# Reshaping a minibinder against an HPr phosphocarrier

The target is the HPr-family phosphocarrier of Succinatimonas hippei.

Target sequence: MIEFSFRISDGKCIHTRPAGELAKLLSAFSSDVTIEHKNQVADGKNLMSLMSLNLRGGDVIKIQIHGTDEIKVQHQCEYFLLNNF

Starting binder: SSLIEKFNEFLFELADKFEDELDEIFDEVRRAEDKEEIYDRFMKVFEKLADLVGFKSVEENKKEFRKIIKEFIDEIFERNRRRRRRRRRRHQ

Folding the sequences together gives this model.
């Protein structure tokens, strides 16, 4: 299992296009991905679940990845987050 | 491919083409006070956008997609109700 935190850049908020792109990216992998913010947990492969977190600039999320390809998922997820949030 | 996967593929396409419309309806769900009104509103937006992109899977799976959306809205309202109850207890 891999776990890391990410802080949403100031001036950013989660819009449906980047959230959909993230969910689509993660759906290509077999590992389970959960994203947590303040006791709310979302399935990283589900756009509606991601939007339910209502993330804004400055928010810190915790990502948990578990599966056979979890290392690949971490690299792809971190790269996407850094370039879009 | 499961029904949830088909629903997600549809949402990915909507998110790509109609970001503003989707952002608005999700924000309306967060602010809504009447669950039945927001469900009807969400379904109207969803069906309109499905028609614009010509996504035939919506017609074939209409009942199941409605159920997925209703469950999402139910969960949001239940979460908001619990938060309001906790605030009132702490304030007393």
């Amino acid at each position: 299992m891999i776990e890391f935190s990410f802080r949403i850049s100031d001036g950013k908020c989660i819009h449906t296009r980047p959230a959909g792109e993230l969910a689509k990216l993660l759906s290509a992998f077999s590992s389970d991905v959960t994203i947590e913010h303040k006791n709310q947990v979302a399935d990283g492969k589900n756009l509606m679940s991601l939007m339910s977190l209502n993330l804004r600039g400055g928010d810190v999320i915790k990502i948990q990845i578990h599966g056979t390809d979890e290392i690949k998922v971490q690299h792809q997820c971190e790269y996407f987050l850094l370039n879009n949030f | 491919s499961s029904l949830i996967e088909k629903f997600n593929e549809f949402l990915f396409e909507l998110a790509d083409k109609f970001e503003d419309e989707l952002d608005e309806i999700f924000d309306e769900v967060r602010r809504a006070e009447d669950k039945e009104e927001i469900y009807d509103r969400f379904m109207k937006v969803f069906e309109k956008l499905a028609d614009l992109v010509g996504f035939k899977s919506v017609e074939e799976n209409k009942k199941e997609f409605r159920k997925i959306i209703k469950e999402f809205i139910d969960e949001i309202f239940e979460r908001n109700r619990r938060r309001r109850r906790r605030r009132r207890r702490r304030h007393q």

All structures here are computed, and each outcome comes from scoring a predicted interface, not from a measurement.

## The edge around target Met51 to Asn54

The first mutant of the binder is R30Y/E75L/N80Q. Arg30 hydrogen-bonds to target Asn54 and the backbone of target Met51, while Glu75 and Asn80 have no lasting contact. Predicted affinity increases, and this mutant becomes the reference, the design on which new swaps are made and judged.

Tyr30 keeps the backbone bond and rests against target Asn54, which Gln80 just grazes, and Leu75 meets target Ser52. Added packing along this edge may explain the gain, though no single swap can take the credit.

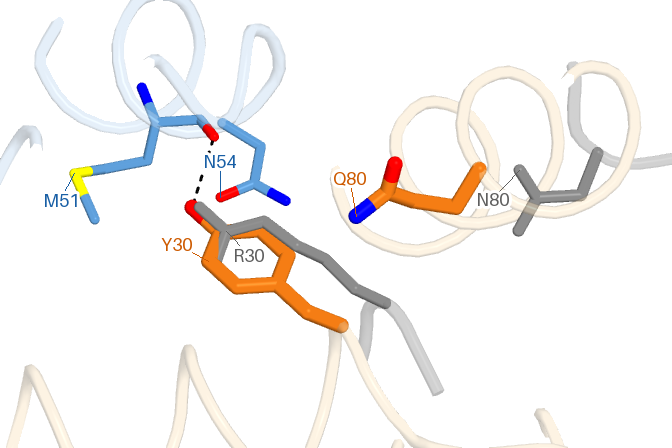
R30Y and N80Q beside target Met51 and Asn54, with old side chains in gray, new ones in orange and target residues in blue. Throughout, dashed lines are the polar contacts of just the one model drawn; the text counts only contacts that most of the models share.

## Binder helix 1 and the target's helices

F12I changes a binder ring that lies against target Gly20, Ala23, Lys24 and Leu47. The mutant is superior by the score and becomes the reference. Ile12 touches the same residues, so the contacts alone do not explain the gain. A compact branched chain may simply fit this surface more comfortably.

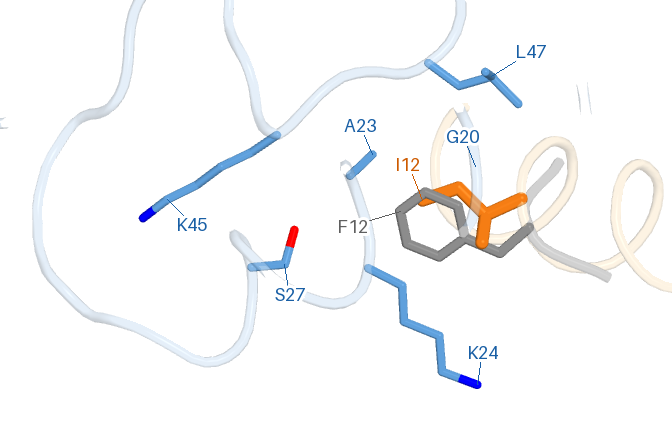
F12I among target Gly20, Ala23, Lys24 and Leu47.

Next comes D16E/D51K/R87E. Binder Asp16 makes a backbone hydrogen bond with target Arg17 and sits near the like charge of target Glu21; Asp51 and Arg87 have no steady partners. Predicted affinity is essentially unchanged, and the reference stays. Glu16 and Glu87 form salt bridges with target Lys24 and Arg56 respectively, but binder Asp23 lets go of target His15. These changes may cancel, or the bridges may be worth little in competition with water.

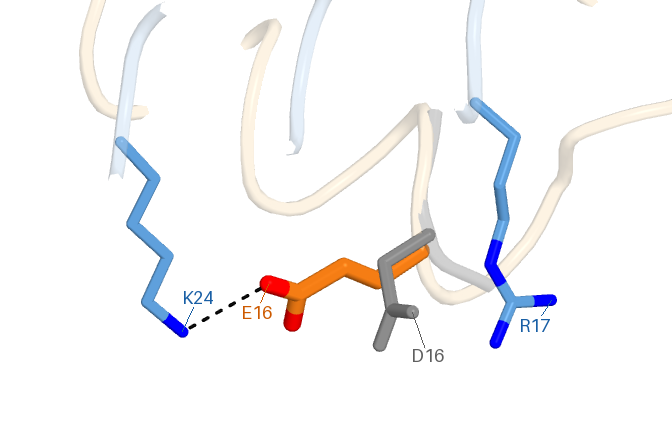
D16E with target Arg17 and Lys24.

D16E/D27R/R90L repeats the swap beside target Arg17 and adds two at binder positions without lasting contacts. It scores level with the reference and is set aside. Glu16 again pairs with target Lys24, and binder Asp23 again loses its hydrogen bond to target His15, suggesting a similar trade.

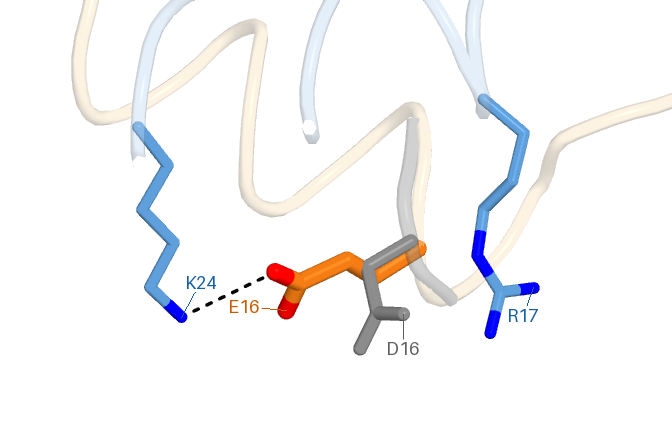
D16E in this mutant, near target Arg17 and Lys24.

L11Y replaces a binder leucine nestled against target Leu47 and Met48. Predicted affinity decreases sharply. Tyr11 touches target Thr16 and Leu47 but no longer Met48, and binder Asn8, Ile12 and Ala15 each lose packing. The large, polar-tipped ring probably disturbs a close hydrophobic fit.

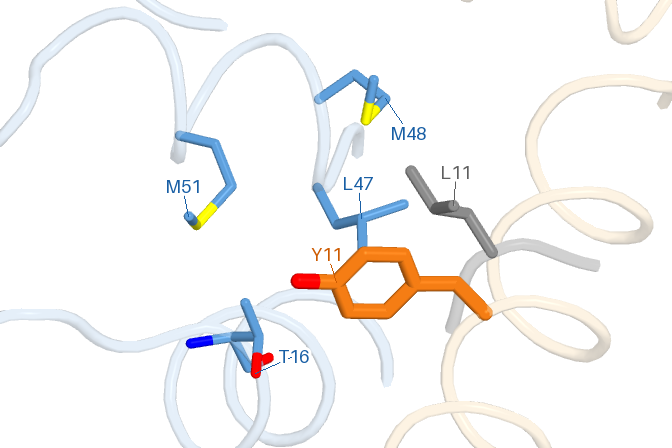
L11Y amid target Thr16, Leu47, Met48 and Met51.

In I4V/N8E/R82A, binder Ile4 and Arg82 only brush target Asn46 and Gln40 respectively. Asn8 leans on target Asn46 and hydrogen-bonds to the target backbone at Lys45 and Leu47. By the score, the mutant is far inferior.

Glu8 keeps the bond to target Leu47 but loses the one to Lys45, while Val4 and Ala82 make no stable contact. An amide can both donate and accept hydrogen bonds, whereas a carboxylate only accepts. That makes N8E a plausible cause, although it is not isolated.

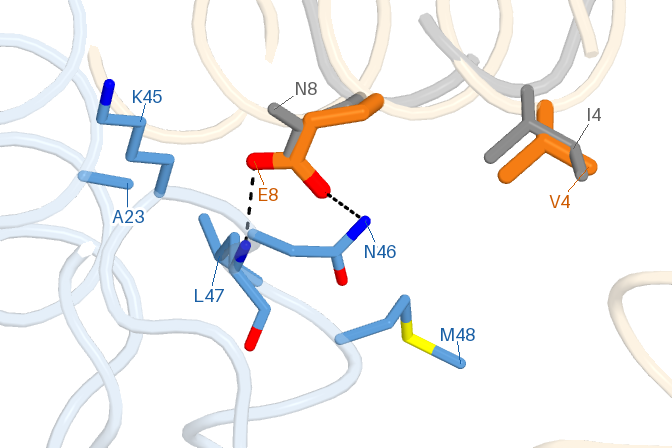
N8E and I4V near target Lys45, Asn46 and Leu47.

A15W changes a binder alanine that rests on target Thr16. The result is a large decrease in predicted affinity. Trp15 hydrogen-bonds to target Thr16 and spreads over Arg17, Gly20 and Leu47, yet binder Asn8, Ile12 and Asp16 all give up interactions. The bulky ring seems to make its contacts at its neighbours' expense.

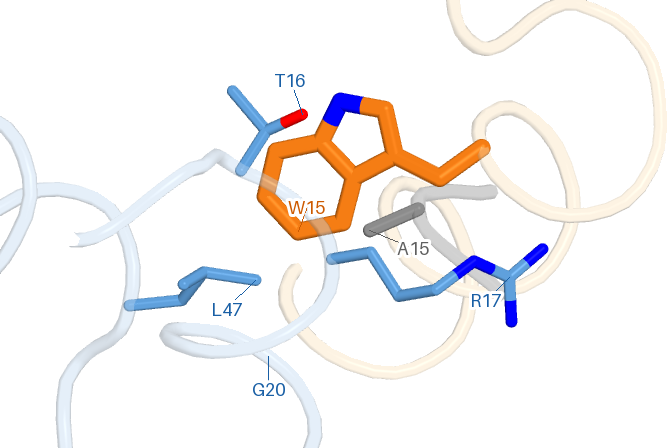
A15W against target Thr16, Arg17, Gly20 and Leu47.

## Polar contacts near target Gln40 and Arg17

R79F replaces a binder arginine that lies along target Gln40 and hydrogen-bonds to target Ser52 and the Val41 backbone. Predicted affinity holds steady, and the swap is not kept. Phe79 retains only the packing, while binder Arg83 gains a bond to the backbone of target Asn54. Either the lost bonds matter little or the new one compensates.

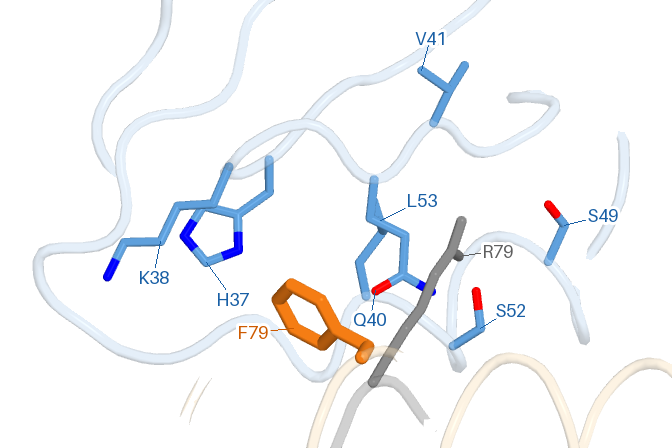
R79F near target Gln40, Val41 and Ser52.

R82E reverses the charge of a binder residue that grazes target Gln40. The score hardly moves, so Arg82 stays. Glu82 hydrogen-bonds to that glutamine and binder Arg86 reaches target Lys38, but such peripheral contacts probably offer little over contact with water.

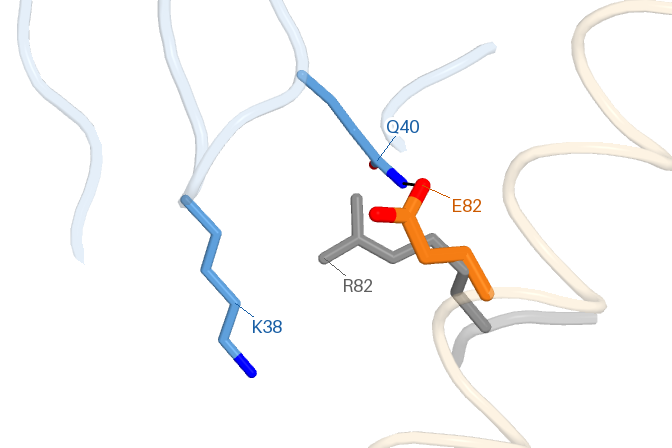
R82E with target Lys38 and Gln40.

D16Q neutralizes the binder aspartate that bonds to target Arg17 and lies near Glu21. This mutant ties with the reference and is not adopted. Gln16 only skims target Arg17 and Lys24, so any relief from repulsion may be offset by the lost backbone bond.

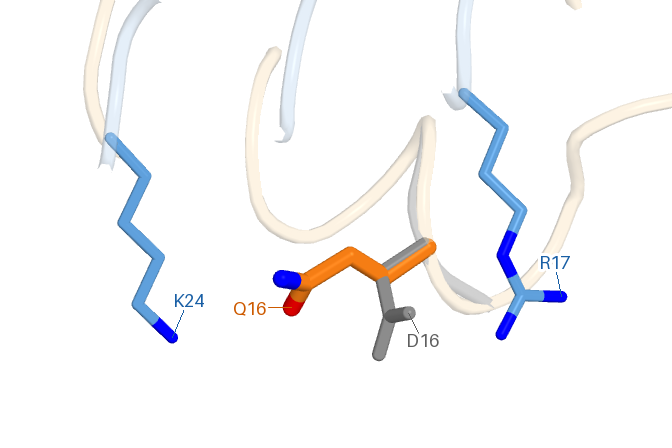
D16Q with target Arg17 and Lys24.

D16N removes the same charge while preserving the side chain's size. Predicted affinity stays about the same, and Asp16 remains. Asn16 lightly touches target Arg17 and Glu21, and binder Glu19 loses its salt bridge to target Arg17. The charge at position 16 appears to matter little on balance.

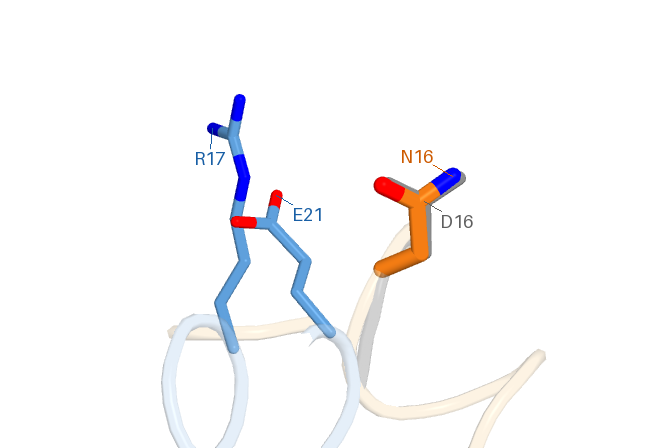
D16N with target Arg17 and Glu21.

## The patch around target Leu47, Met48 and Met51

L11P returns to the binder leucine on target Leu47 and Met48. The mutant is markedly inferior by the score, and the prediction finds no reliable bound arrangement. Proline lacks the backbone hydrogen that a helix needs, so it likely distorts helix 1 as well as removing leucine's packing.

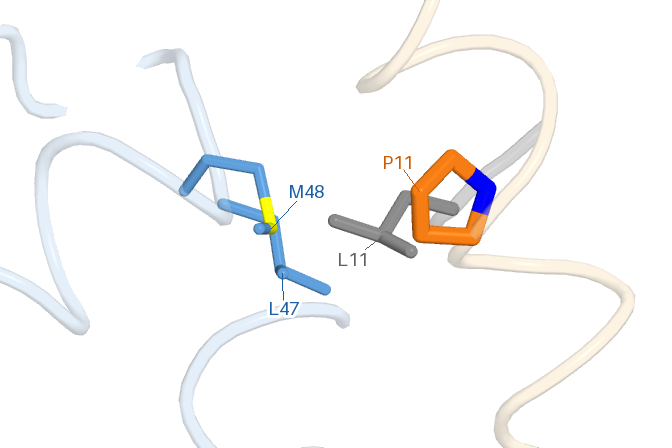
L11P with target Leu47 and Met48.

F26A/R82E/R83E alters binder Phe26, which spans target Thr16, Met48 and Met51. Of the arginines, Arg82 brushes target Gln40, and Arg83 target His37, Leu53 and Asn54. Predicted affinity decreases. Ala26 scarcely reaches target Thr16 and Met51, both glutamates make only faint contact, and binder Leu11 and Ile12 come away from target Leu47. Since R82E alone is neutral, the missing ring is the likeliest cause, though R83E may contribute.

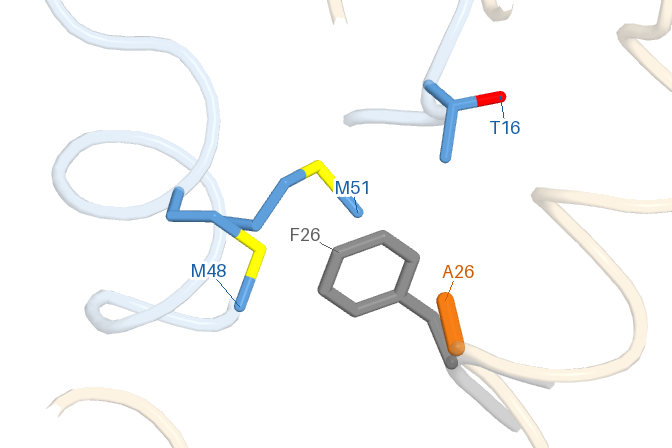
F26A facing target Thr16, Met48 and Met51.

D16M/F72L/L75W changes binder Asp16 beside target Arg17, Phe72 on target Met48 and Ser49, and Leu75, which in the reference only grazes target Ser52. A steep decrease in predicted affinity follows.

Met16 covers target Arg17, Gly20 and Glu21, Leu72 meets target Met48 and Ser52, and Trp75 lies on target Gln40 and Ser52. These contacts do not readily explain the loss. Leucine may cover the target methionine less well than a ring, or tryptophan may crowd the edge.

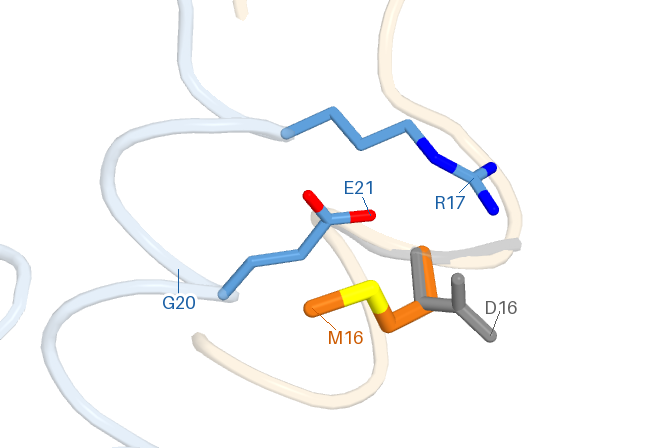
D16M near target Arg17, Gly20 and Glu21.

## Binder helix 4 and the rim of the site

R83Y replaces a binder arginine in glancing contact with target His37, Leu53 and Asn54. The mutant is equivalent by the score and is not kept. Tyr83 finds no steady partner, which suggests that this position contributes little.

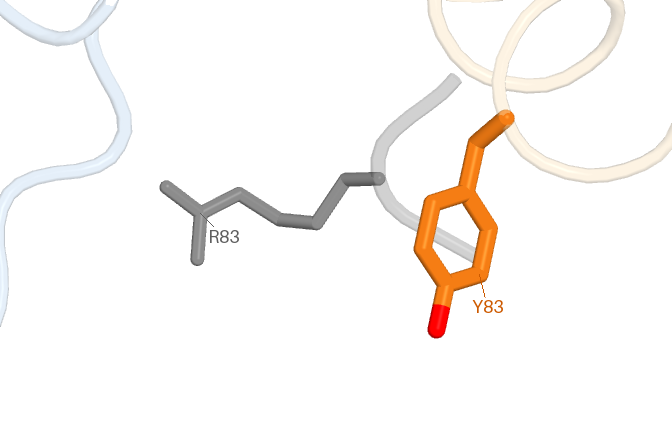
R83Y, with the old binder laid onto the new pose and no target residue close enough to draw.

D16E/L22E/R79Q involves binder Asp16 near target Arg17, Leu22 on target Thr16, and Arg79 at target Gln40, Val41 and Ser52. It proves inferior to the reference by the score.

Glu16 just brushes target Arg17, Glu22 hydrogen-bonds to target Thr16, and Gln79 keeps the arginine's partners. However, the binder shifts, and its Asn8 loses its bonds to the target backbone. Positions 16 and 79 tolerate change in other mutants, so suspicion falls on the charge replacing the nonpolar Leu22.

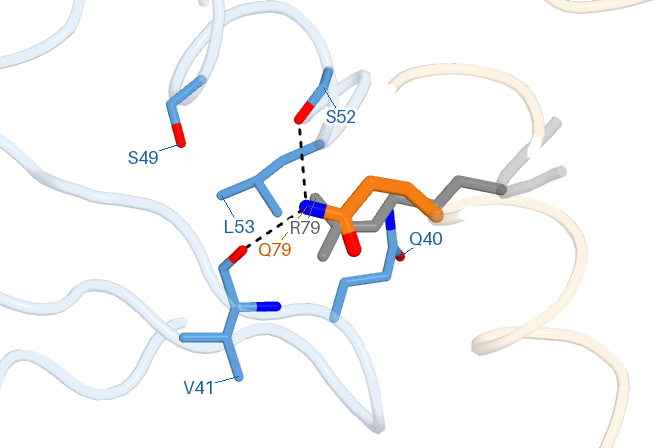
R79Q near target Gln40, Val41 and Ser52.

L22I/R82Y/R83K changes the same leucine on target Thr16 and the two loosely engaged binder arginines. There is no appreciable change in predicted affinity, and the reference stands. Ile22 still rests on target Thr16, Tyr82 has no lasting contact, and Lys83 grazes target Gln40. Some helix 1 contacts rearrange, but a similar hydrophobic chain seems adequate at position 22.

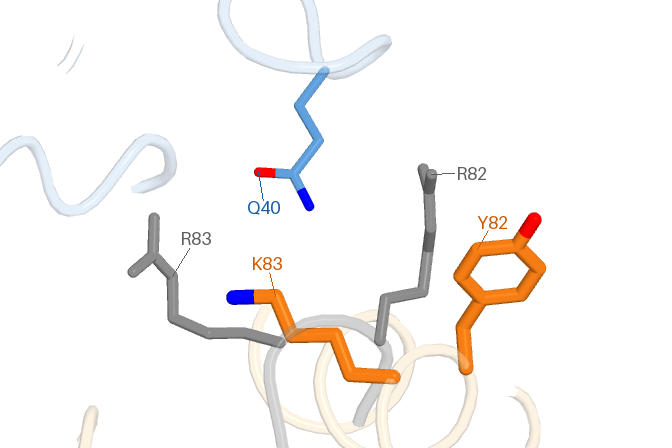
R83K and R82Y near target Gln40, with the old binder laid onto the new pose.

R82Q removes the charge from the binder arginine that skirts target Gln40. The score is much the same, and the swap is dropped. Gln82 makes no steady contact, as might be expected at the fringe of the interface.

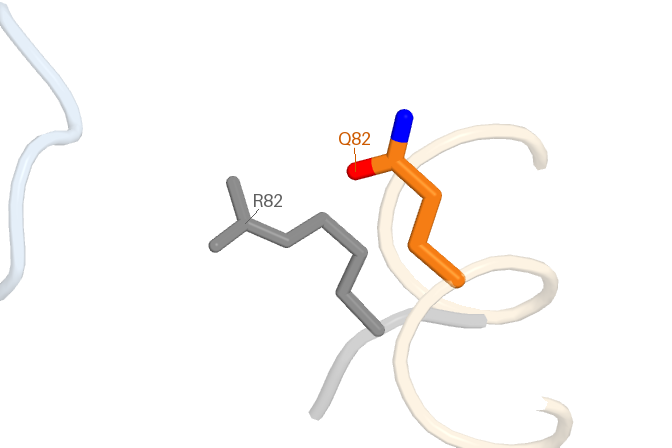
R82Q, with the old binder laid onto the new pose and no target residue near enough to show.

N8E/Y30F/R79H changes three binder residues that bond to the target backbone: Asn8 at target Lys45 and Leu47, Tyr30 at target Met51, and Arg79 at target Val41. Predicted affinity decreases greatly.

Glu8 again loses the bond to target Lys45, Phe30 has no hydroxyl to offer target Met51, and His79 bonds to the backbone of target Ser52 instead. Binder Leu11 and Ile12 also lose packing. Both mutants containing N8E fare badly, which points to that swap without proving it responsible.

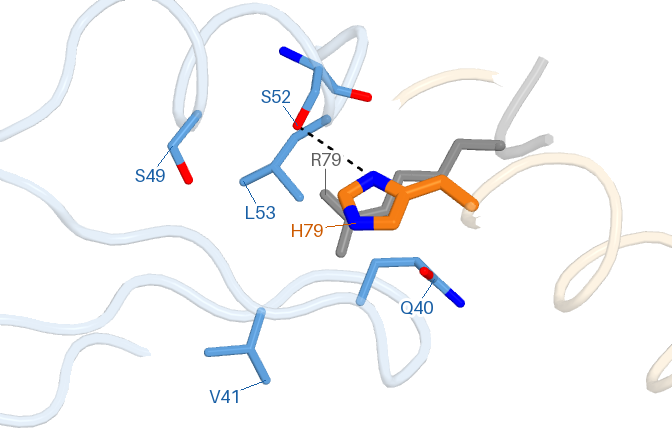
R79H near target Gln40, Val41 and Ser52.

## The whole interface

The best design carries F12I/R30Y/E75L/N80Q and is far superior to the starting binder by the score.

Final binder: SSLIEKFNEFLIELADKFEDELDEIFDEVYRAEDKEEIYDRFMKVFEKLADLVGFKSVEENKKEFRKIIKEFIDLIFERQRRRRRRRRRRHQ

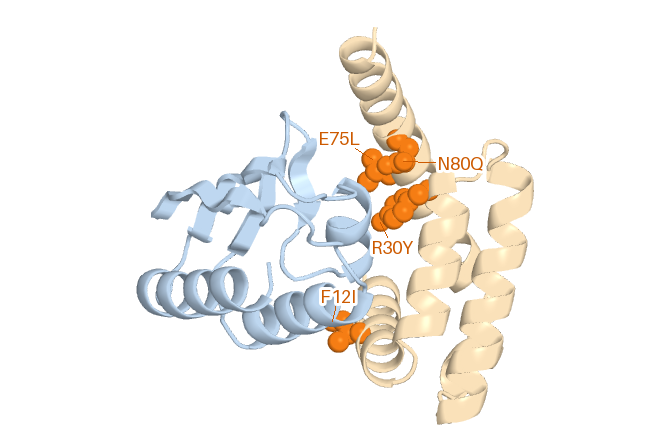
The final complex, with the target in pale blue, the binder in pale orange and side chains that differ from the start as orange spheres.

The predictions favor closely fitted hydrophobic cover over target Thr16, Leu47, Met48 and Met51. In the binder, single swaps support leucine at 11, isoleucine over phenylalanine at 12, and a small alanine at 15. Combined swaps suggest, less firmly, aromatic rings at 26 and 72 and an aliphatic chain at 22.

Around that patch, the predictions appear to favor side chains that can donate hydrogen bonds to the target backbone, as binder Asn8 and Tyr30 do, although Tyr30's benefit cannot be separated from those of Leu75 and Gln80. Binder Glu19 and Asp23 supply polar contacts to the target stretch from His15 to Arg17, but neither is varied. Binder positions 16, 79, 82 and 83 each tolerate some change without gaining from it.

The changes to avoid are tyrosine or proline at 11 and tryptophan at 15, and probably also a negative charge at 8 or 22 and loss of the ring at 26. Preserving the central fit appears to matter more for predicted affinity than adding salt bridges or hydrogen bonds at the rim.